The target was a dodecin domain-containing protein from Actinomycetota: MAVIKTIDLVGVSTEGWQDAASKALDEAAKTLRGIQGFDVLEQSAIVEGTEISEFHTHVRIRFRIERS

The starting design was a 94-residue minibinder: SEKYEVVLSSKDLIISFIIEVKGENELIIKMKDYKQSDLKDLVKIFGKLAGGKSISIKARGNLIYLKAKIPFDPEKFKKFVKENFGIDVKIKKI

Co-folded model of the target and the binder:
Amino acid sequence: MAVIKTIDLVGVSTEGWQDAASKALDEAAKTLRGIQGFDVLEQSAIVEGTEISEFHTHVRIRFRIERS
Amino acid sequence: SEKYEVVLSSKDLIISFIIEVKGENELIIKMKDYKQSDLKDLVKIFGKLAGGKSISIKARGNLIYLKAKIPFDPEKFKKFVKENFGIDVKIKKI
Repeated sequence: MAVIKTIDLVGVSTEGWQDAASKALDEAAKTLRGIQGFDVLEQSAIVEGTEISEFHTHVRIRFRIERS
Repeated sequence: SEKYEVVLSSKDLIISFIIEVKGENELIIKMKDYKQSDLKDLVKIFGKLAGGKSISIKARGNLIYLKAKIPFDPEKFKKFVKENFGIDVKIKKI
């Protein structure tokens, strides 16, 4: 019997919101097994002067907890 | 609150958005079906207009919400954008 667990991460990128999400997933993959996908909960940006300095993508990562 | 339809146009661009005046020094700019280049242009324009005051951006789906703590005067805005960016502005109160 398997259970789905979630964790929240905020990915950060200078390139865009898609890249920010990818970076969050890459980080999660370093320690999590059974990642099934993610939900994008919010996209925001840090503005400095007249430029966007950071894109932030808040993801909720879904992964399977398996019983052996 | 007061709402305005704004169209920015030049030889190389056309950008459309809504400005909602939330208070004496609070605007919300809403843009639907945005491109990232349009977002960057909006940030340049409103960042310069804000003169160092903070701007916040959030996105949900195909919608962008940009908040700026600045006043809004349609005629001053048109003049500012034309003088600083060479962009023509059409504004319609809705």

The site combined a helical tryptophan, Trp17, with an exposed strand edge and the nearby hydrophobic Val47 and Ile52. The binder's fourth strand paired with that edge, Ile57 and Ala59 making backbone hydrogen bonds to target Ala45 and Gln43, while Lys58 formed a salt bridge with target Glu42. Binder Tyr34, Leu39, Ile57, Ala59 and Ile64 surrounded the tryptophan. All structures and binding effects here came from computational prediction, not laboratory measurement.

## Mutant 1: S54E and L63T

Introduced into the binder, S54E and L63T improved the predicted affinity. Neither the loop position, 54, nor the strand position, 63, touched the target consistently before or after, so the contacts offered no explanation. This became the working design.

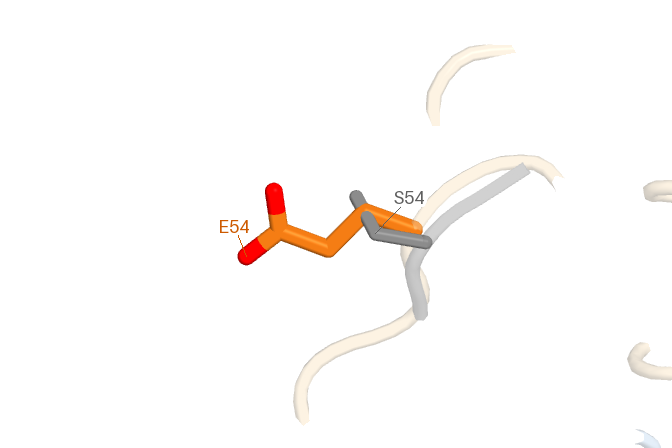
S54E, with no target residue near enough to draw; close-ups show old side chains in gray, new ones in orange and target residues in blue. The close-ups each come from a single predicted structure, whose polar contacts are dashed; the discussion ignores those that don't recur across predictions.

## Mutant 2: I55A and A59D

The I55A/A59D mutant was predicted to bind far less well than the working design, and no reliable complex emerged. Shortening loop residue Ile55 may have cost its packing on target Val47, while aspartate at 59 would put a charge beside target Trp17. Both edits were dropped.

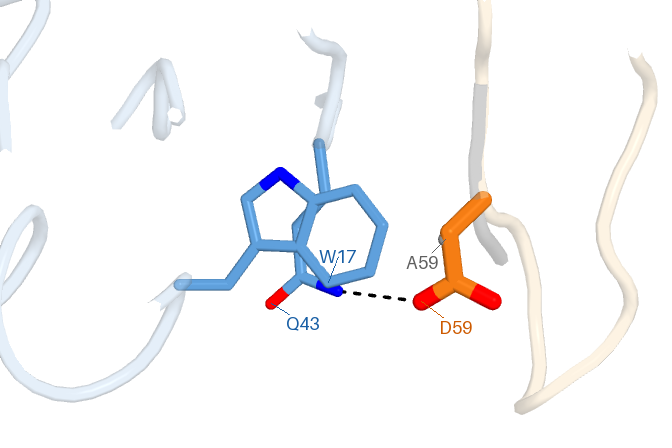
A59D with target Trp17 and Gln43.

## Mutant 3: K40Y, I55P and I57V

With K40Y, I55P and I57V applied, modelled binding strengthened. In the binder's first helix, Lys40 had made no lasting contact, whereas tyrosine reached target Ile52 and Phe55. Pro55 only grazed target Val47, which binder Glu54 now contacted. Val57 gave up target Val47 and Ile52 but kept Trp17 and the strand pairing. The added aromatic packing plausibly helped, although no edit was tested alone. All three entered the working design.

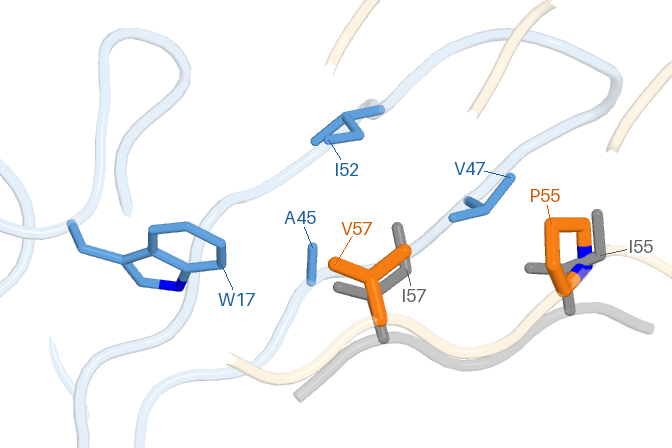
I57V and I55P with target Trp17, Ala45, Val47 and Ile52.

## Mutant 4: K44I

K44I lowered the computed affinity. Lysine had only brushed target Thr50; isoleucine packed against Thr50 and Ile52 from the first helix. The binder shifted, gaining some contacts while Tyr34, Gln36 and Leu39 lost theirs with target Trp17, Glu15 and Ile52, respectively. More local packing had not made a better interface, and Lys44 stayed.

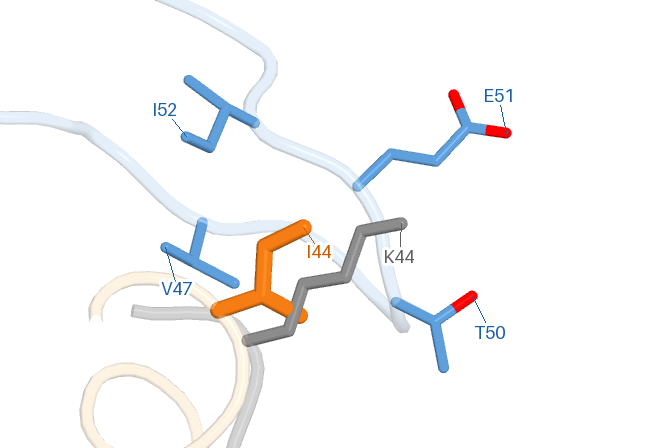
K44I with target Val47, Thr50, Glu51 and Ile52, the old binder laid onto the new pose.

## Mutant 5: L39Y and K44E

Predicted binding of the L39Y/K44E mutant fell far short of the working design, with no dependable pose. Binder Leu39 had nestled among target Trp17, Ile52 and Phe55, where tyrosine may have been too bulky. Glutamate at 44 also reversed a charge near an acidic target loop. Neither was kept.

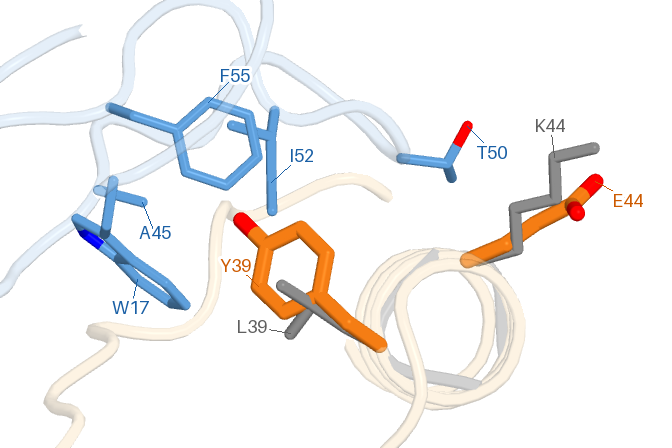
L39Y and K44E laid onto the earlier pose, with target Trp17, Ala45, Thr50, Ile52 and Phe55.

## Mutant 6: L39M, E54K and A59L

Applying L39M, E54K and A59L weakened modelled binding sharply. Met39 kept leucine's partners, and Leu59 kept its strand pairing while adding packing on target Gln43. The visible loss was at 54: glutamate had lain against target Val47, Glu48 and Gly49, hydrogen bonding to the Gly49 backbone, whereas lysine scarcely reached Val47. That loss may have contributed, and the set was discarded.

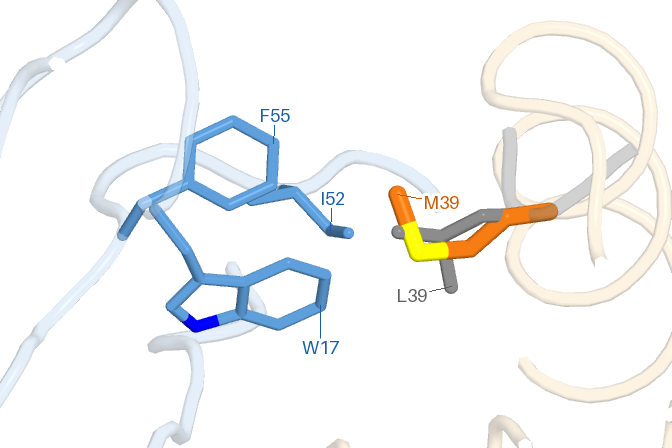
L39M with target Trp17, Ile52 and Phe55.

## Mutant 7: K48R

K48R left the predicted affinity about the same. Both basic side chains only skimmed target Thr50 from the first helix, so the exchange altered little. Lys48 was retained.

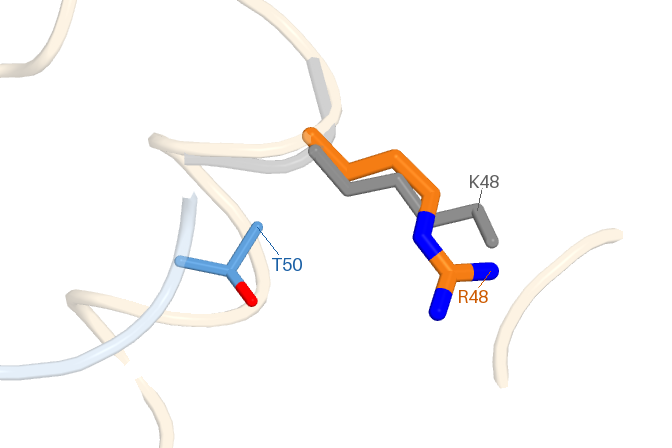
K48R with target Thr50.

## Mutant 8: Q36L, E54S and P74L

The Q36L/E54S/P74L mutant greatly underperformed the working design in predicted binding. Leu36 traded glutamine's hydrogen bond to the target Glu15 backbone for packing on Phe55, which binder Leu39 lost. Ser54 still bonded to target Gly49 but covered less of that loop. Position 74 stayed off the interface, though removing its proline could have affected the fold. None was carried forward.

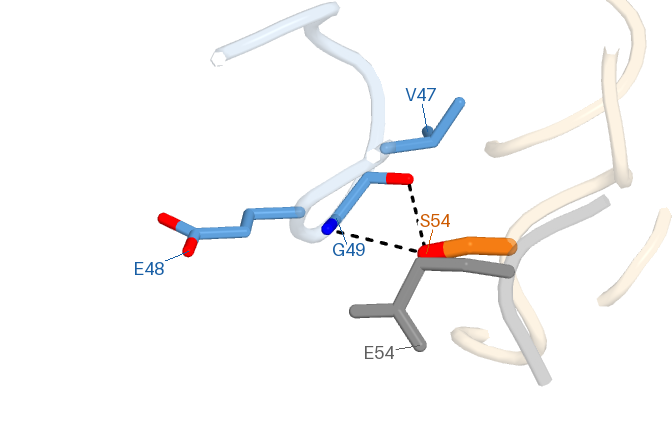
E54S with target Val47, Glu48 and Gly49.

## Mutant 9: Q36R, Y40F and R60M

With Q36R, Y40F and R60M, modelled binding persisted essentially unchanged. Arg36 preserved the bond to target Glu15, and Phe40 still packed on target Ile52 and Phe55, suggesting that the ring mattered more than the hydroxyl in this pose. Met60 gave up a marginal contact with target Gln43, and binder Ile64 left Trp17. The working design stood.

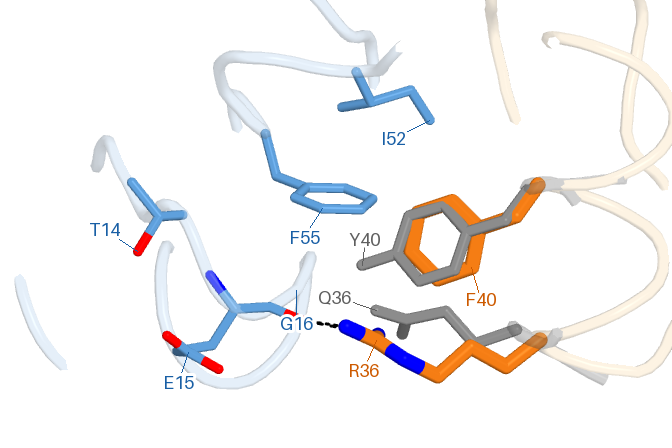
Y40F and Q36R with target Thr14, Glu15, Gly16, Ile52 and Phe55.

## Mutant 10: Y34E, L39E and E54T

Together, Y34E, L39E and E54T severely compromised the predicted affinity, leaving no convincing complex. Two hydrophobic partners of target Trp17 had become carboxylates, which are costly to bury, and that seemed the likeliest cause. Threonine also replaced the glutamate lying along the target's Gly49 loop. All were dropped.

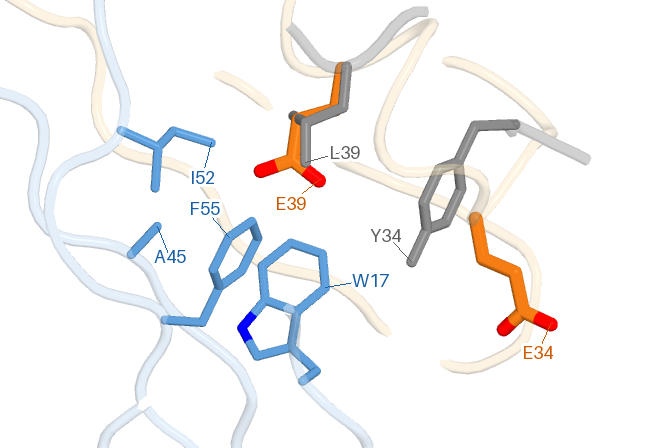
L39E and Y34E laid onto the earlier pose, with target Trp17, Ala45, Ile52 and Phe55.

## Mutant 11: K58G and I64P

The K58G/I64P mutant was predicted to bind less well than the working design. Glycine removed the salt bridge to target Glu42, while Pro64 still touched Trp17. Both residues are poor strand formers, so a loosened binder sheet may also have outweighed the new contacts from binder Ala59 and Gly61 to target Gln43. Neither edit stayed.

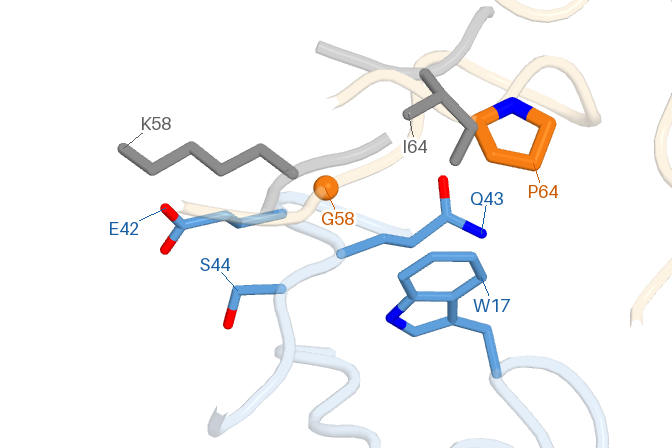
K58G and I64P with target Trp17, Glu42, Gln43 and Ser44.

## Mutant 12: A59H and R60N

When A59H and R60N were applied, computed binding weakened greatly and the pose became uncertain. Binder Arg60 had hardly touched target Gln43, whereas Ala59 had paired with it and packed on Trp17. Histidine, like aspartate earlier, may have been too polar or bulky there. The pair was rejected.

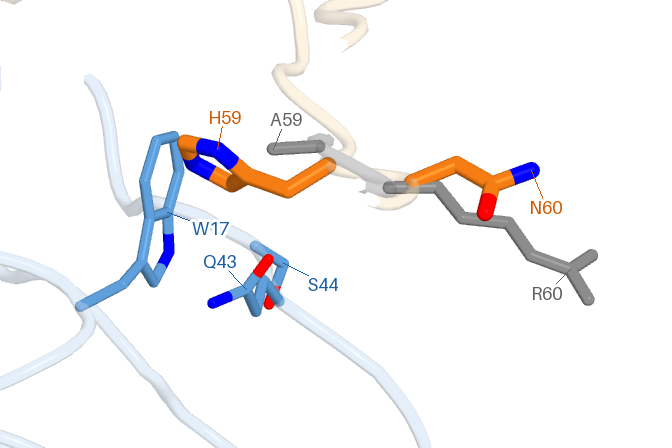
A59H and R60N laid onto the earlier pose, with target Trp17, Gln43 and Ser44.

## Mutant 13: Y34P and Y40F

Y34P and Y40F gave a much lower predicted affinity. Pro34 lost tyrosine's packing on target Trp17, and binder Leu39 came away from Phe55. Phe40 kept its contacts and had been tolerated in mutant 9, so suspicion fell on the proline, which could also have distorted its loop. Both tyrosines remained.

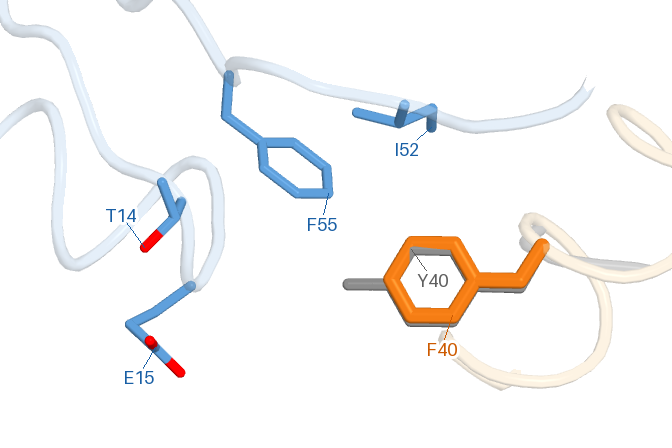
Y40F with target Thr14, Glu15, Ile52 and Phe55.

## Mutant 14: G47D, K48R and K58R

The G47D/K48R/K58R mutant trailed the working design badly in predicted binding and could not be placed reliably. K48R alone had been neutral, and arginine at 58 preserved the charge facing target Glu42. That pointed tentatively to binder Asp47, which put a carboxylate where glycine had grazed target Gly49 and Thr50, near Glu48 and Glu51. None was adopted.

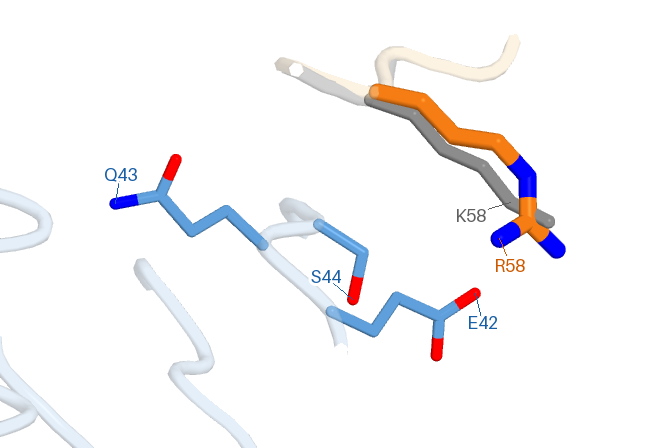
K58R laid onto the earlier pose, with target Glu42, Gln43 and Ser44.

## Mutant 15: E54I and I64M

With E54I and I64M, modelled binding weakened. Ile54 kept contact with target Val47 but, lacking a polar side chain, lost the hydrogen bond to Gly49. Met64 left target Trp17, and binder Leu39 lost Ile52 and Phe55, although Gln36 picked up the latter. These losses probably added up, and the edits were dropped.

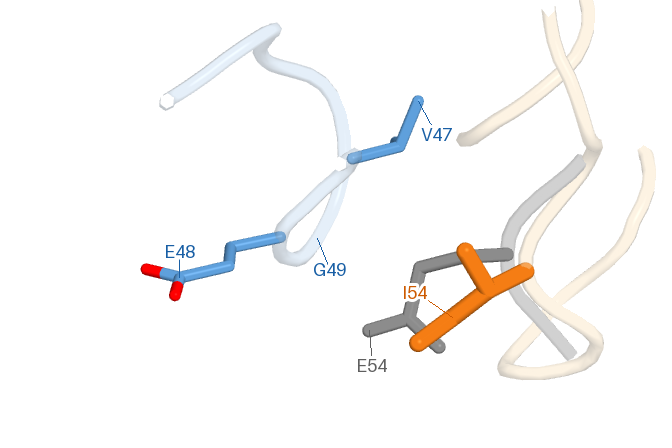
E54I with target Val47, Glu48 and Gly49.

## Mutant 16: G47V

G47V improved the predicted affinity and was kept. Where glycine had offered almost no surface, valine packed on the target's own Val47 and Thr50, apparently filling a gap beside the first helix. The binder shifted: Gln36 exchanged target Glu15 for hydrogen bonds to Gln18 and Gln43, Leu39 moved from Ile52 to Gln43, and Tyr34 left Trp17. The contacts lost were those lost with K44I, so they seemed replaceable.

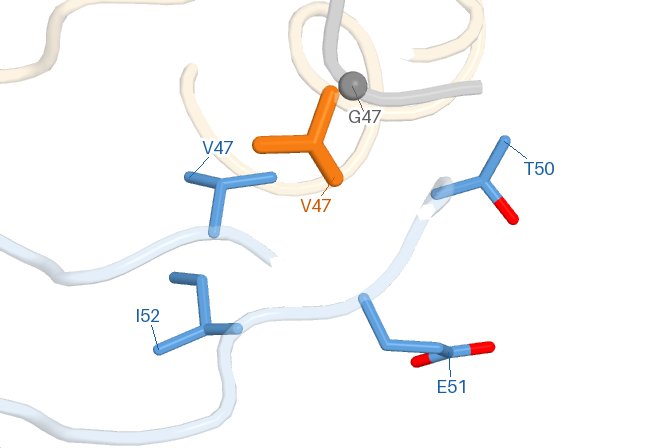
G47V with target Val47, Thr50, Glu51 and Ile52, the old binder laid onto the new pose.

## What the target wants

The best design carried K40Y, G47V, S54E, I55P, I57V and L63T, and was predicted to bind far better than the start, with a confidently modelled interface: SEKYEVVLSSKDLIISFIIEVKGENELIIKMKDYKQSDLYDLVKIFVKLAGGKEPSVKARGNTIYLKAKIPFDPEKFKKFVKENFGIDVKIKKI

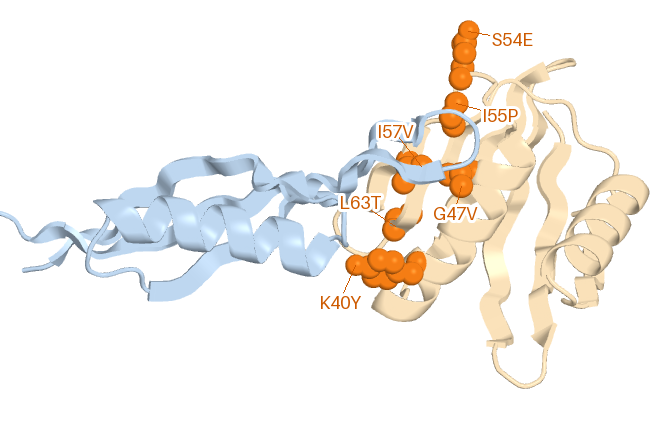
The final complex, with the target pale blue, the binder pale orange and side chains that differ from the start as orange spheres.

The predictions favored a binder strand paired to target Gln43 and Ala45, with compact nonpolar residues at 57 and 59, and basic residues at 58 and 60 facing target Glu42. On the binder's helix, they favored aliphatic side chains at 39 and 43 against target Trp17, an aromatic at 40 reaching Phe55, and valine at 47 against target Val47 and Thr50. In the final pose, binder Tyr40 also hydrogen bonded to target Trp17 and Gln18, Gln36 supplied further hydrogen bonds, and Lys48 paired with target Glu51.

The predictions disfavored isoleucine at 44 and, less certainly because the edits came in groups, acidic residues at 34, 39, 47 or 59, bulky rings at 39 or 59, and glycine or proline at 58 and 64. Of all the gains, only that from valine at 47 could be assigned to a single edit.